The target is the regulatory protein RecX from Pseudomonadota.

Target sequence: MKELRQQAIRLLARREHTHAELRKKLEGEGTTAEIDAVLADLAGCGLLSDERATASYLRGHGARFGAARLKQTLRAKGVDADTIAAGLENAELPGELERARAIWQRKFRTAPRDPHEWARQVRFLQSRGFSVDVIRRLLKGQDPE

Starting minibinder sequence: SVDELFDEFVKLAKDGASKEKIAESAEKIRGAMKAGLITPDKFKSLIRRTVAAGKTALAAKLFDIMKYVNDGKIKEEEKVLEEIKAS

Backbone model:
Amino acid sequence: MKELRQQAIRLLARREHTHAELRKKLEGEGTTAEIDAVLADLAGCGLLSDERATASYLRGHGARFGAARLKQTLRAKGVDADTIAAGLENAELPGELERARAIWQRKFRTAPRDPHEWARQVRFLQSRGFSVDVIRRLLKGQDPE
Amino acid sequence: SVDELFDEFVKLAKDGASKEKIAESAEKIRGAMKAGLITPDKFKSLIRRTVAAGKTALAAKLFDIMKYVNDGKIKEEEKVLEEIKAS
Repeated sequence: MKELRQQAIRLLARREHTHAELRKKLEGEGTTAEIDAVLADLAGCGLLSDERATASYLRGHGARFGAARLKQTLRAKGVDADTIAAGLENAELPGELERARAIWQRKFRTAPRDPHEWARQVRFLQSRGFSVDVIRRLLKGQDPE
Repeated sequence: SVDELFDEFVKLAKDGASKEKIAESAEKIRGAMKAGLITPDKFKSLIRRTVAAGKTALAAKLFDIMKYVNDGKIKEEEKVLEEIKAS
């Protein structure tokens, strides 16, 4: 119990965690009942919060990925749909097209000159989780809106 | 103020002050906890600062004090403070 609490506090001191993330990292360090008790105590003292962990993730990563990938990652961290939706609504992220443009500008800088370059740029932006619609708007080069 | 109390505690922990002085400061923090003066955000900050000072075991004892304060277990609160002195 003392070692389990210290490990949990060490992990939370480095960054925010979701309940599911912290539980997974504590597996093998104690029984399920011991881990459940520690997680409940941490939440009760305000040290553990899925809402803060979601906000922290979006602040650190939101500009680098499209909405689909951000949601997928948060779901994999065990965050429920309502908390993800609230987190995205409350985040001060640039619009998805603006995020895609910034990433594209750093990687390629210019519009594709031929179909092979076009396909390469599309594949890259899709890997970052941007929708085909957003990518198409971006690669028209210059949608004024 | 709570912020001055936290600054004092972290400084004592970081500087390796006597266990008696650290326990006296933790006692004051416990008092602020019982008075409802420590928000969750402030408590999180205190824990992170204490761990950053290299004192994870001490941070865990602050967490135990807060837990016992929330549960109304006064004898257990006092026992943690005595453990700080004895460590």

All structures and binding outcomes described here are computed predictions, not measurements.

Candidate 1 makes the edits K44E and R48K in helix 3 of the starting binder and is predicted to weaken binding. Originally, binder K44 forms a salt bridge with target E16 and lies against target L47 and R52, while binder R48 rests on target A13. The candidate cannot be placed reliably on RecX, so its new contacts are unknown. A glutamate facing target E16 would plausibly turn attraction into repulsion, although R48K may also contribute. The starting design remains the parent sequence.

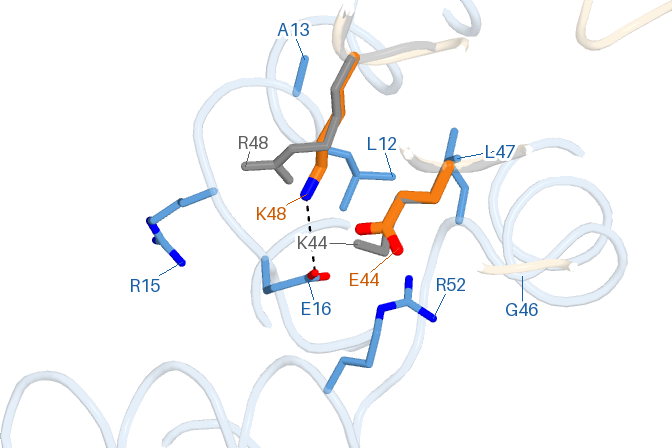
K44E and R48K near target A13, E16, L47 and R52, with old side chains in gray, new ones in orange and target residues in blue. Throughout, dashed lines are the polar contacts of just the one model drawn; the text goes by what most predictions agree on, which may be fewer bonds.

Candidate 2 combines P40Q and K44V, both in helix 3, and its predicted affinity is much higher. Binder P40 only grazes target C45 and G46, whereas the longer glutamine settles against G46. Binder V44 gives up the salt bridge to target E16, but keeps a nonpolar contact with target L47 and places no positive charge beside target R52. Better surface fit at either position could account for the gain. Both edits enter the parent sequence.

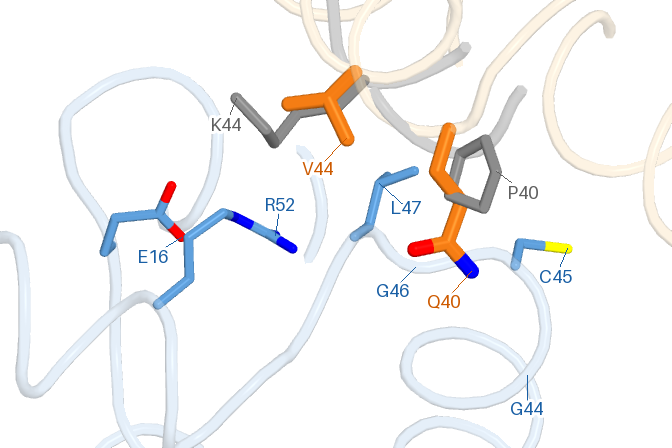
P40Q and K44V, shown with target E16, C45, G46, L47 and R52.

Candidate 3, with Q40F and F43V in helix 3, comes out far behind in the prediction. In the parent sequence, Q40 meets target G46 and F43 covers target L47; the edited binder has no dependable placement. Valine may be too short to maintain the hydrophobic contact, and a rigid ring at binder position 40 may fit poorly against the target backbone. Neither edit is kept.

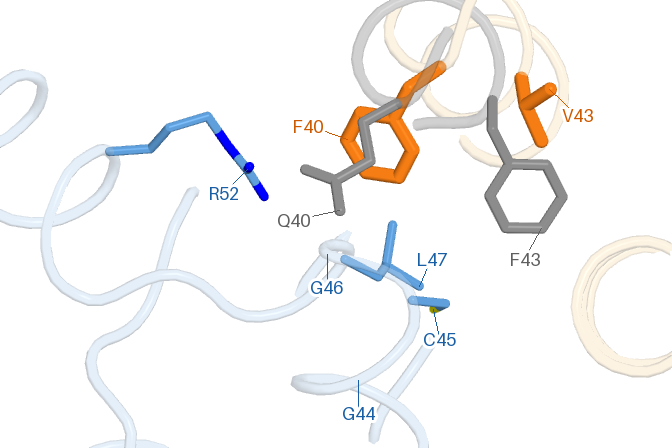
Q40F and F43V beside target G44, C45, G46 and L47.

In candidate 4, the helix 4 edits D64A and K67Y are predicted to impair binding severely. Each removes a charged partner from a salt bridge, since binder D64 pairs with target R5 and binder K67 with target D41. The resulting complex is too uncertain to show what alanine and tyrosine do instead. Losing both charge pairs at once is a reasonable explanation, as is the bulk of the tyrosine, and the parent sequence stands.

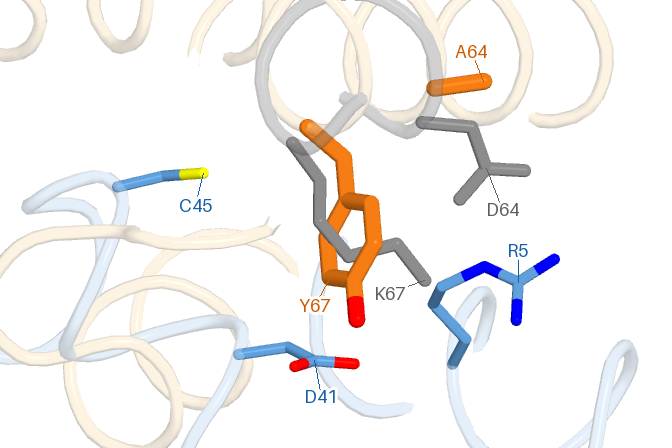
D64A and K67Y, laid onto the pose of the parent sequence, near target R5, D41 and C45.

Candidate 5 carries V44T in helix 3 and A59F in helix 4. Predicted affinity is much lower, and the edits are dropped. Before editing, binder V44 leans on target L47 and binder A59 just brushes target I9; afterward, no clear binding arrangement emerges. Threonine brings a hydroxyl to a nonpolar contact, while phenylalanine may need more room than the alanine site offers.

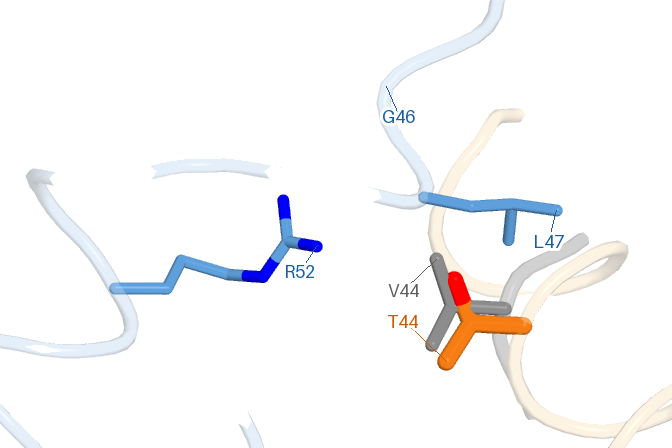
The V44T edit with target G46, L47 and R52.

Candidate 6 pairs A59R with F63M in helix 4 and is predicted to weaken binding greatly. Binder F63 normally spans target R5, I9, D41, L42 and C45, with binder A59 at the edge of target I9. New contacts cannot be assigned with confidence. A flexible methionine may fill this patch less well than an aromatic ring, and arginine would put a large, charged group beside a hydrophobic residue. The parent sequence is retained.

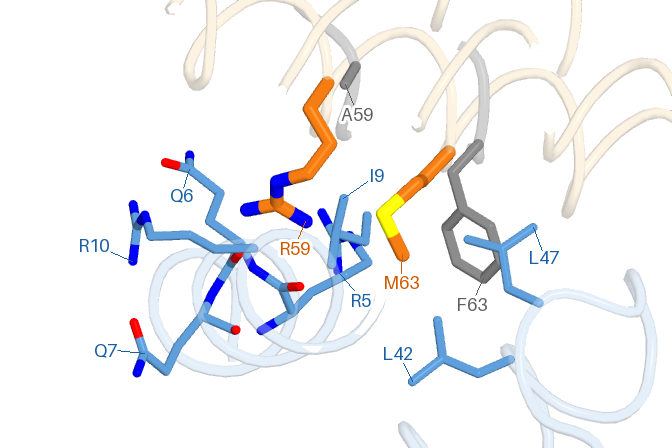
A59R and F63M, superimposed on the pose of the parent sequence, with target R5, Q6, I9, R10, L42 and L47.

With Q40W in helix 3 and A60W in helix 4, candidate 7 falls far behind in the prediction and is set aside. The binder residues being replaced are Q40, which lies against target G46, and A60, which lightly contacts target Q6 and I9. The double tryptophan variant finds no well-defined position on the target. Crowding at one or both sites is a plausible cause.

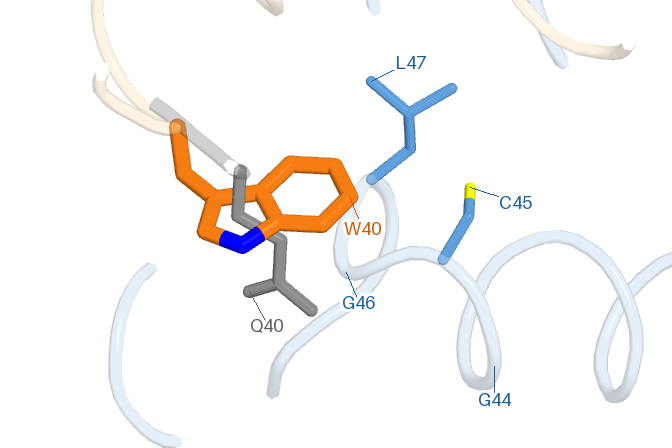
Q40W next to target G44, C45, G46 and L47.

Candidate 8 has the single edit A60V in helix 4, which is predicted to strengthen binding. Where alanine scarcely reaches target Q6 and I9, valine sits against both and also meets target R5. Binder I47 additionally comes into contact with target I9. The gain belongs to this edit alone, and it suggests a small gap that a branched, nonpolar side chain fills without crowding. V60 joins the parent sequence.

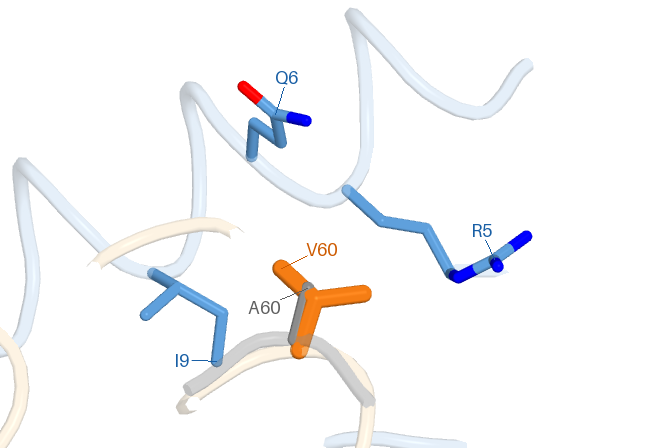
A60V with target R5, Q6 and I9.

Candidate 9 introduces V44R in helix 3 and D71K in helix 4, and comes out ahead in the prediction. Binder R44 preserves the valine's contact with target L47, adds a salt bridge to target E16 and lies along target R52 despite their like charges. Binder D71 has no persistent target contact, whereas K71 forms a salt bridge with target D41. Both edits thus supply a positive partner for an acidic target residue, though their shares of the gain cannot be separated. Binder Q40 also gains a hydrogen bond to the backbone of target G44, and binder Q40 and F43 both reach target C45. This candidate becomes the parent sequence.

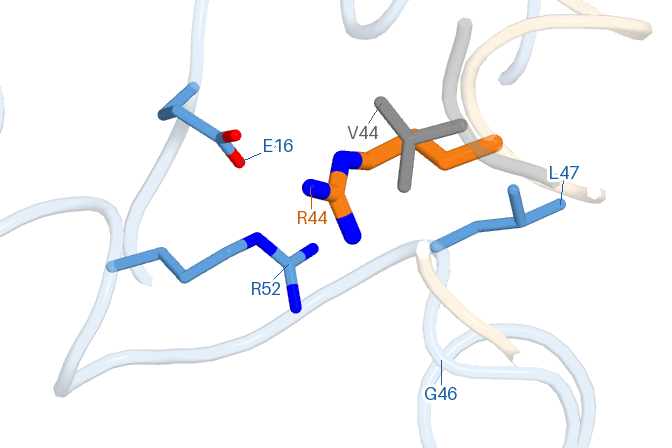
V44R among target E16, G46, L47 and R52.

For candidate 10, with F63L and M66W in helix 4, predicted affinity is lower. Binder L63 still touches target I9 and C45 but loses the phenylalanine's reach to target R5, D41, L42 and L47. Binder W66, although larger than methionine, still contacts only target C45. Binder K67 regains its salt bridge to target D41, while binder Q40 loses its backbone hydrogen bond. Reduced coverage at position 63 is the likeliest cost, and neither edit is adopted.

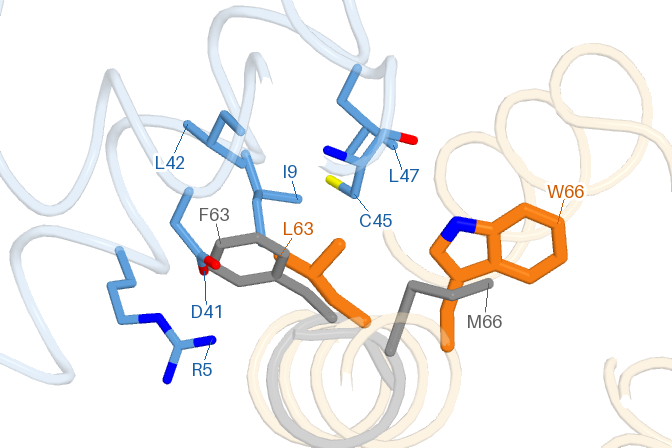
F63L and M66W with target R5, I9, D41, L42, C45 and L47.

Candidate 11 makes only D64Q, in helix 4, and leaves predicted affinity about the same. The aspartate's salt bridge to target R5 gives way to a simple side-chain contact from glutamine. Elsewhere, binder K67 pairs with target D41, binder Q40 loses its hydrogen bond and binder F43 leaves target C45. The negative charge at binder position 64 appears dispensable here, perhaps because the new contacts compensate. The parent sequence keeps D64.

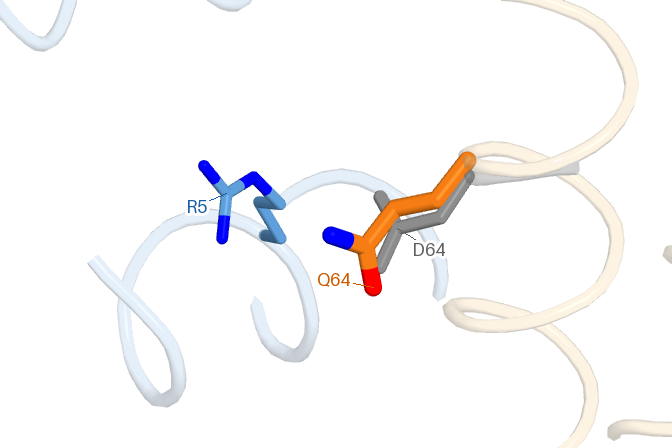
D64Q beside target R5.

The edits in candidate 12, R44K in helix 3 and F63A in helix 4, are predicted to weaken binding sharply and are not kept. Binder A63 only skims target R5, I9 and L47, leaving most of the ring's footprint uncovered. Binder K44 stays on target L47 and near the positive target R52, but lacks the salt bridge to target E16. Binder Q40 also loses its contacts with target G44, C45 and G46. Removing the ring probably matters most, although the paired edit prevents a firm assignment.

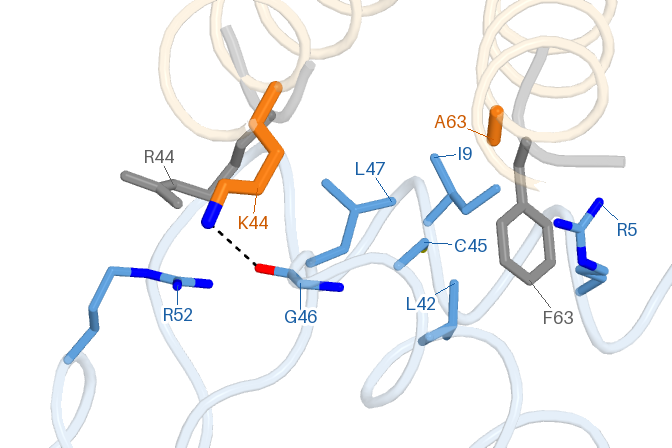
R44K and F63A, shown with target R5, I9, L42, C45, L47 and R52.

Candidate 13 carries M66I in helix 4 and comes out roughly level in the prediction. Isoleucine contacts target C45 as methionine does, while binder F63 slips away from target L47. Either medium-sized hydrophobic side chain seems adequate beside the cysteine. M66 stays in the parent sequence.

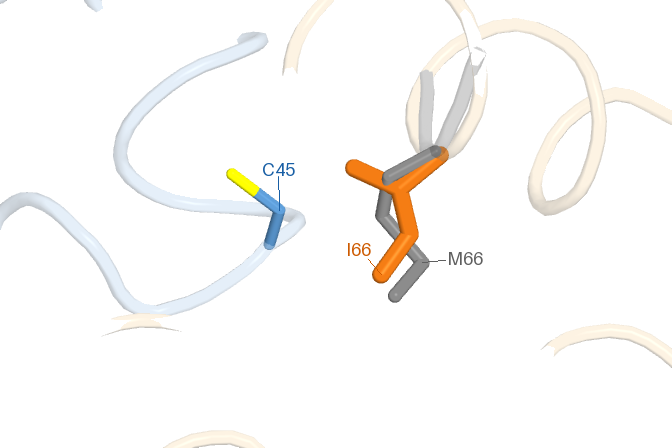
M66I next to target C45.

Candidate 14 combines Q40E in helix 3 with A57R in helix 4, with little change in predicted affinity. Binder E40 remains against target G46 but gives up the contact with target C45 and the hydrogen bond to target G44, consistent with glutamate lacking the amide donor of glutamine. Binder N70 now bonds to that backbone instead, which may offset the loss. Binder R57, like the alanine before it, hardly engages target Q6. The parent sequence is unchanged.

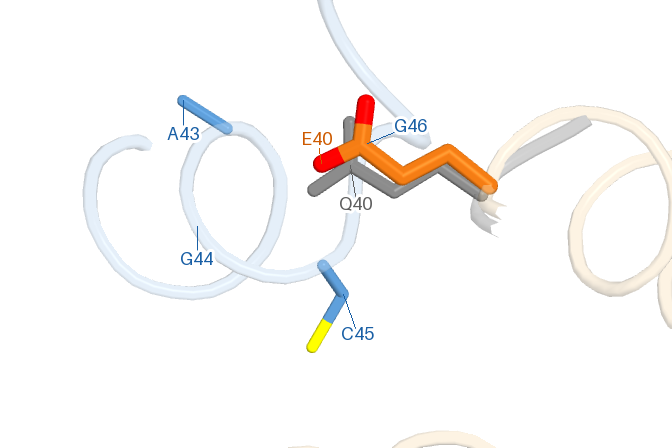
Q40E near target A43, G44, C45 and G46.

In candidate 15, R44M in helix 3 and K67R in helix 4 are together predicted neither to strengthen nor to weaken binding appreciably. Binder M44 holds on to target L47, shedding both the salt bridge to target E16 and the like-charge approach to target R52. Binder R67 adds a salt bridge to the lysine's contact with target D41 and also lies against the positive target R5. The hydrogen bond to target G44 passes from binder Q40 to N70. Gains and losses may cancel, and neither edit is carried forward.

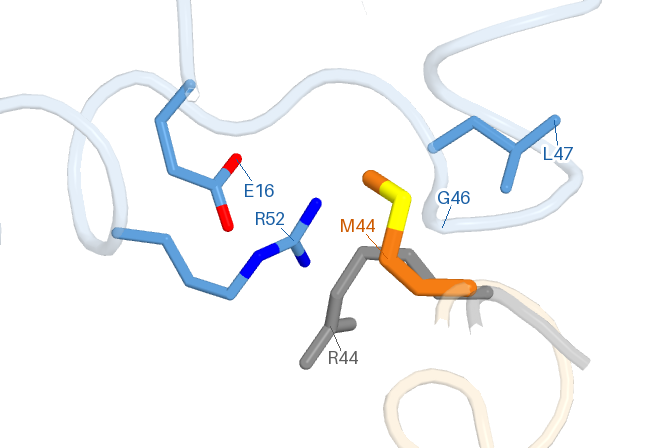
R44M with target E16, G46, L47 and R52.

Candidate 16 pairs R44M in helix 3 with A59L in helix 4, and predicted affinity is far lower. In the parent sequence, R44 engages target E16, L47 and R52, and A59 sits at the fringe of target I9; no trustworthy complex is obtained for the variant. Because M44 is tolerated in candidate 15, albeit alongside K67R, suspicion falls mainly on the leucine. Candidates 5 and 6 likewise suggest little room at binder position 59. Both edits are discarded.

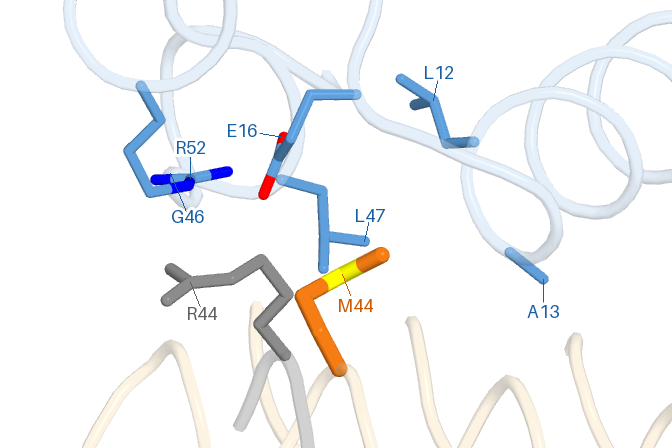
R44M near target L12, A13, E16, L47 and R52.

Candidate 17 makes Q40F in helix 3 and M66R in helix 4, and is predicted to impair binding markedly. Phenylalanine cannot supply the side-chain hydrogen bond from binder Q40 to target G44, and arginine puts a charge where binder M66 makes a nonpolar contact with target C45. With the binder's placement unresolved, either explanation remains possible. The parent sequence is kept.

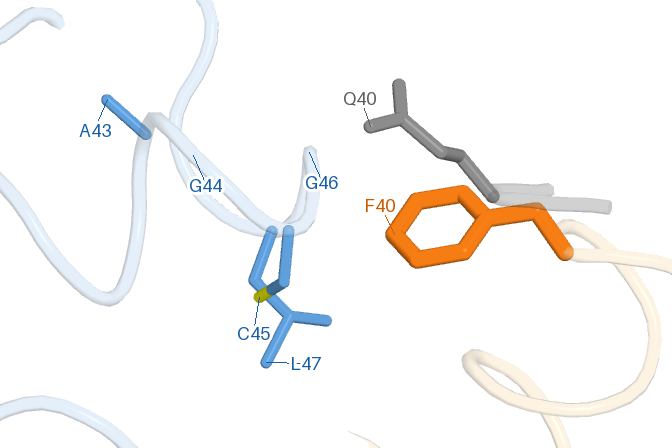
Q40F alongside target G44, C45, G46 and L47.

With V60A and K67D in helix 4, candidate 18 comes out a long way behind in the prediction and is not retained. Its contacts cannot be read reliably. Alanine trims away the binder side chain that meets target R5, Q6 and I9, while aspartate puts a negative charge where binder K67 touches target D41. Earlier parent sequences dock in the prediction with A60, so repulsion from target D41 probably adds to the cost of losing the valine.

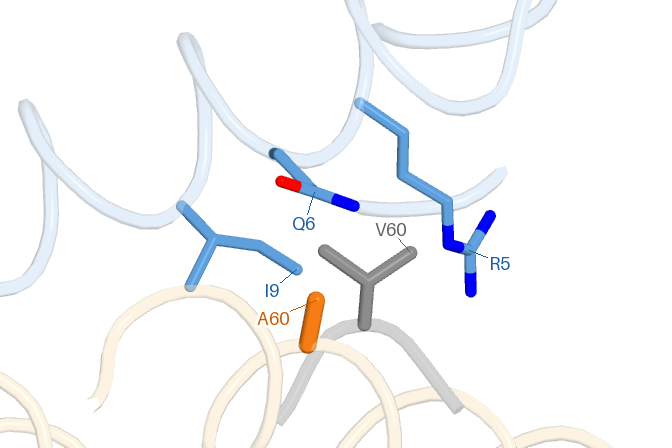
V60A with target R5, Q6 and I9.

Candidate 19 introduces R48Y in helix 3 and A57Y in helix 4, and predicted affinity is essentially unchanged. Binder R48 rests on target A13 and forms a salt bridge with target E16; Y48 keeps the A13 contact, lies against target L12 and hydrogen bonds to its backbone. Binder R44 also exchanges its salt bridge to target E16 for a hydrogen bond to the backbone of target G46. Binder Y57 makes no lasting contact, where alanine only grazes target Q6. The new interactions appear to balance the lost charge pairs, and the parent sequence stands.

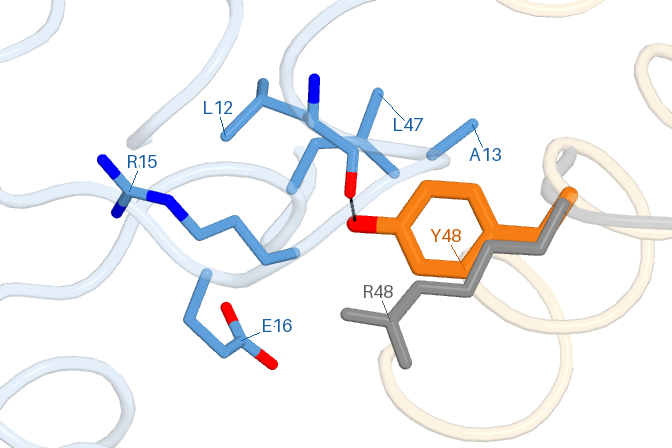
R48Y with target L12, A13, R15, E16 and L47.

The best design overall is candidate 9, which comes out far ahead of the starting binder in the prediction and has a confidently modelled interface. It differs from the start by P40Q, K44R, A60V and D71K.

Final minibinder sequence: SVDELFDEFVKLAKDGASKEKIAESAEKIRGAMKAGLITQDKFRSLIRRTVAAGKTALAVKLFDIMKYVNKGKIKEEEKVLEEIKAS

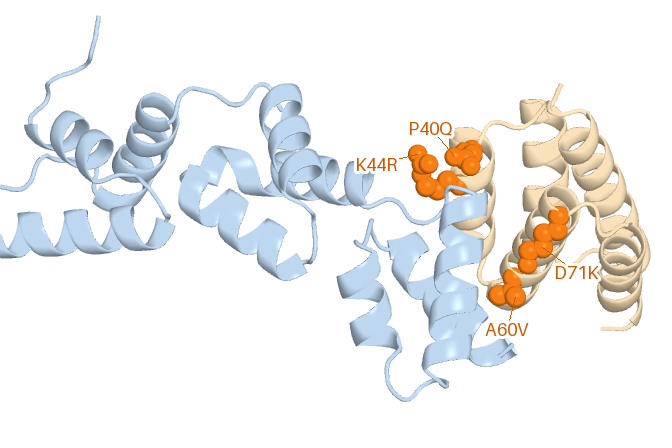
The whole final complex, with the target in pale blue, the binder in pale orange and the side chains that differ from the start as orange spheres.

The predictions favor a binder whose helices 3 and 4 cover the hydrophobic target surface formed by I9, L42, C45 and L47. Phenylalanine at binder position 63 makes the broadest contact, supported by binder F43 and I47 on target L47 and by methionine or isoleucine at position 66 on target C45. Valine is preferred to alanine at binder position 60, the only gain traced to a single edit. At binder position 40, glutamine suits the target backbone from G44 to G46, and glutamate appears tolerated.

Around this core, the predictions favor long, positive binder side chains at positions 44 and 48 near target E16, and at 67 and 71 near target D41. Individual salt bridges seem replaceable when other contacts take over, as in the candidates carrying M44, Y48 or Q64, and binder position 57 contributes little. The binder edits to avoid are those that enlarge A59, shrink F63 or F43, put an aromatic ring at 40 or tryptophan at 60, place an acid at 44 or 67, or bring arginine to 66. Each of these cautions rests on paired edits, and the most consistent predicted evidence supports keeping position 59 small, position 63 aromatic and position 40 polar.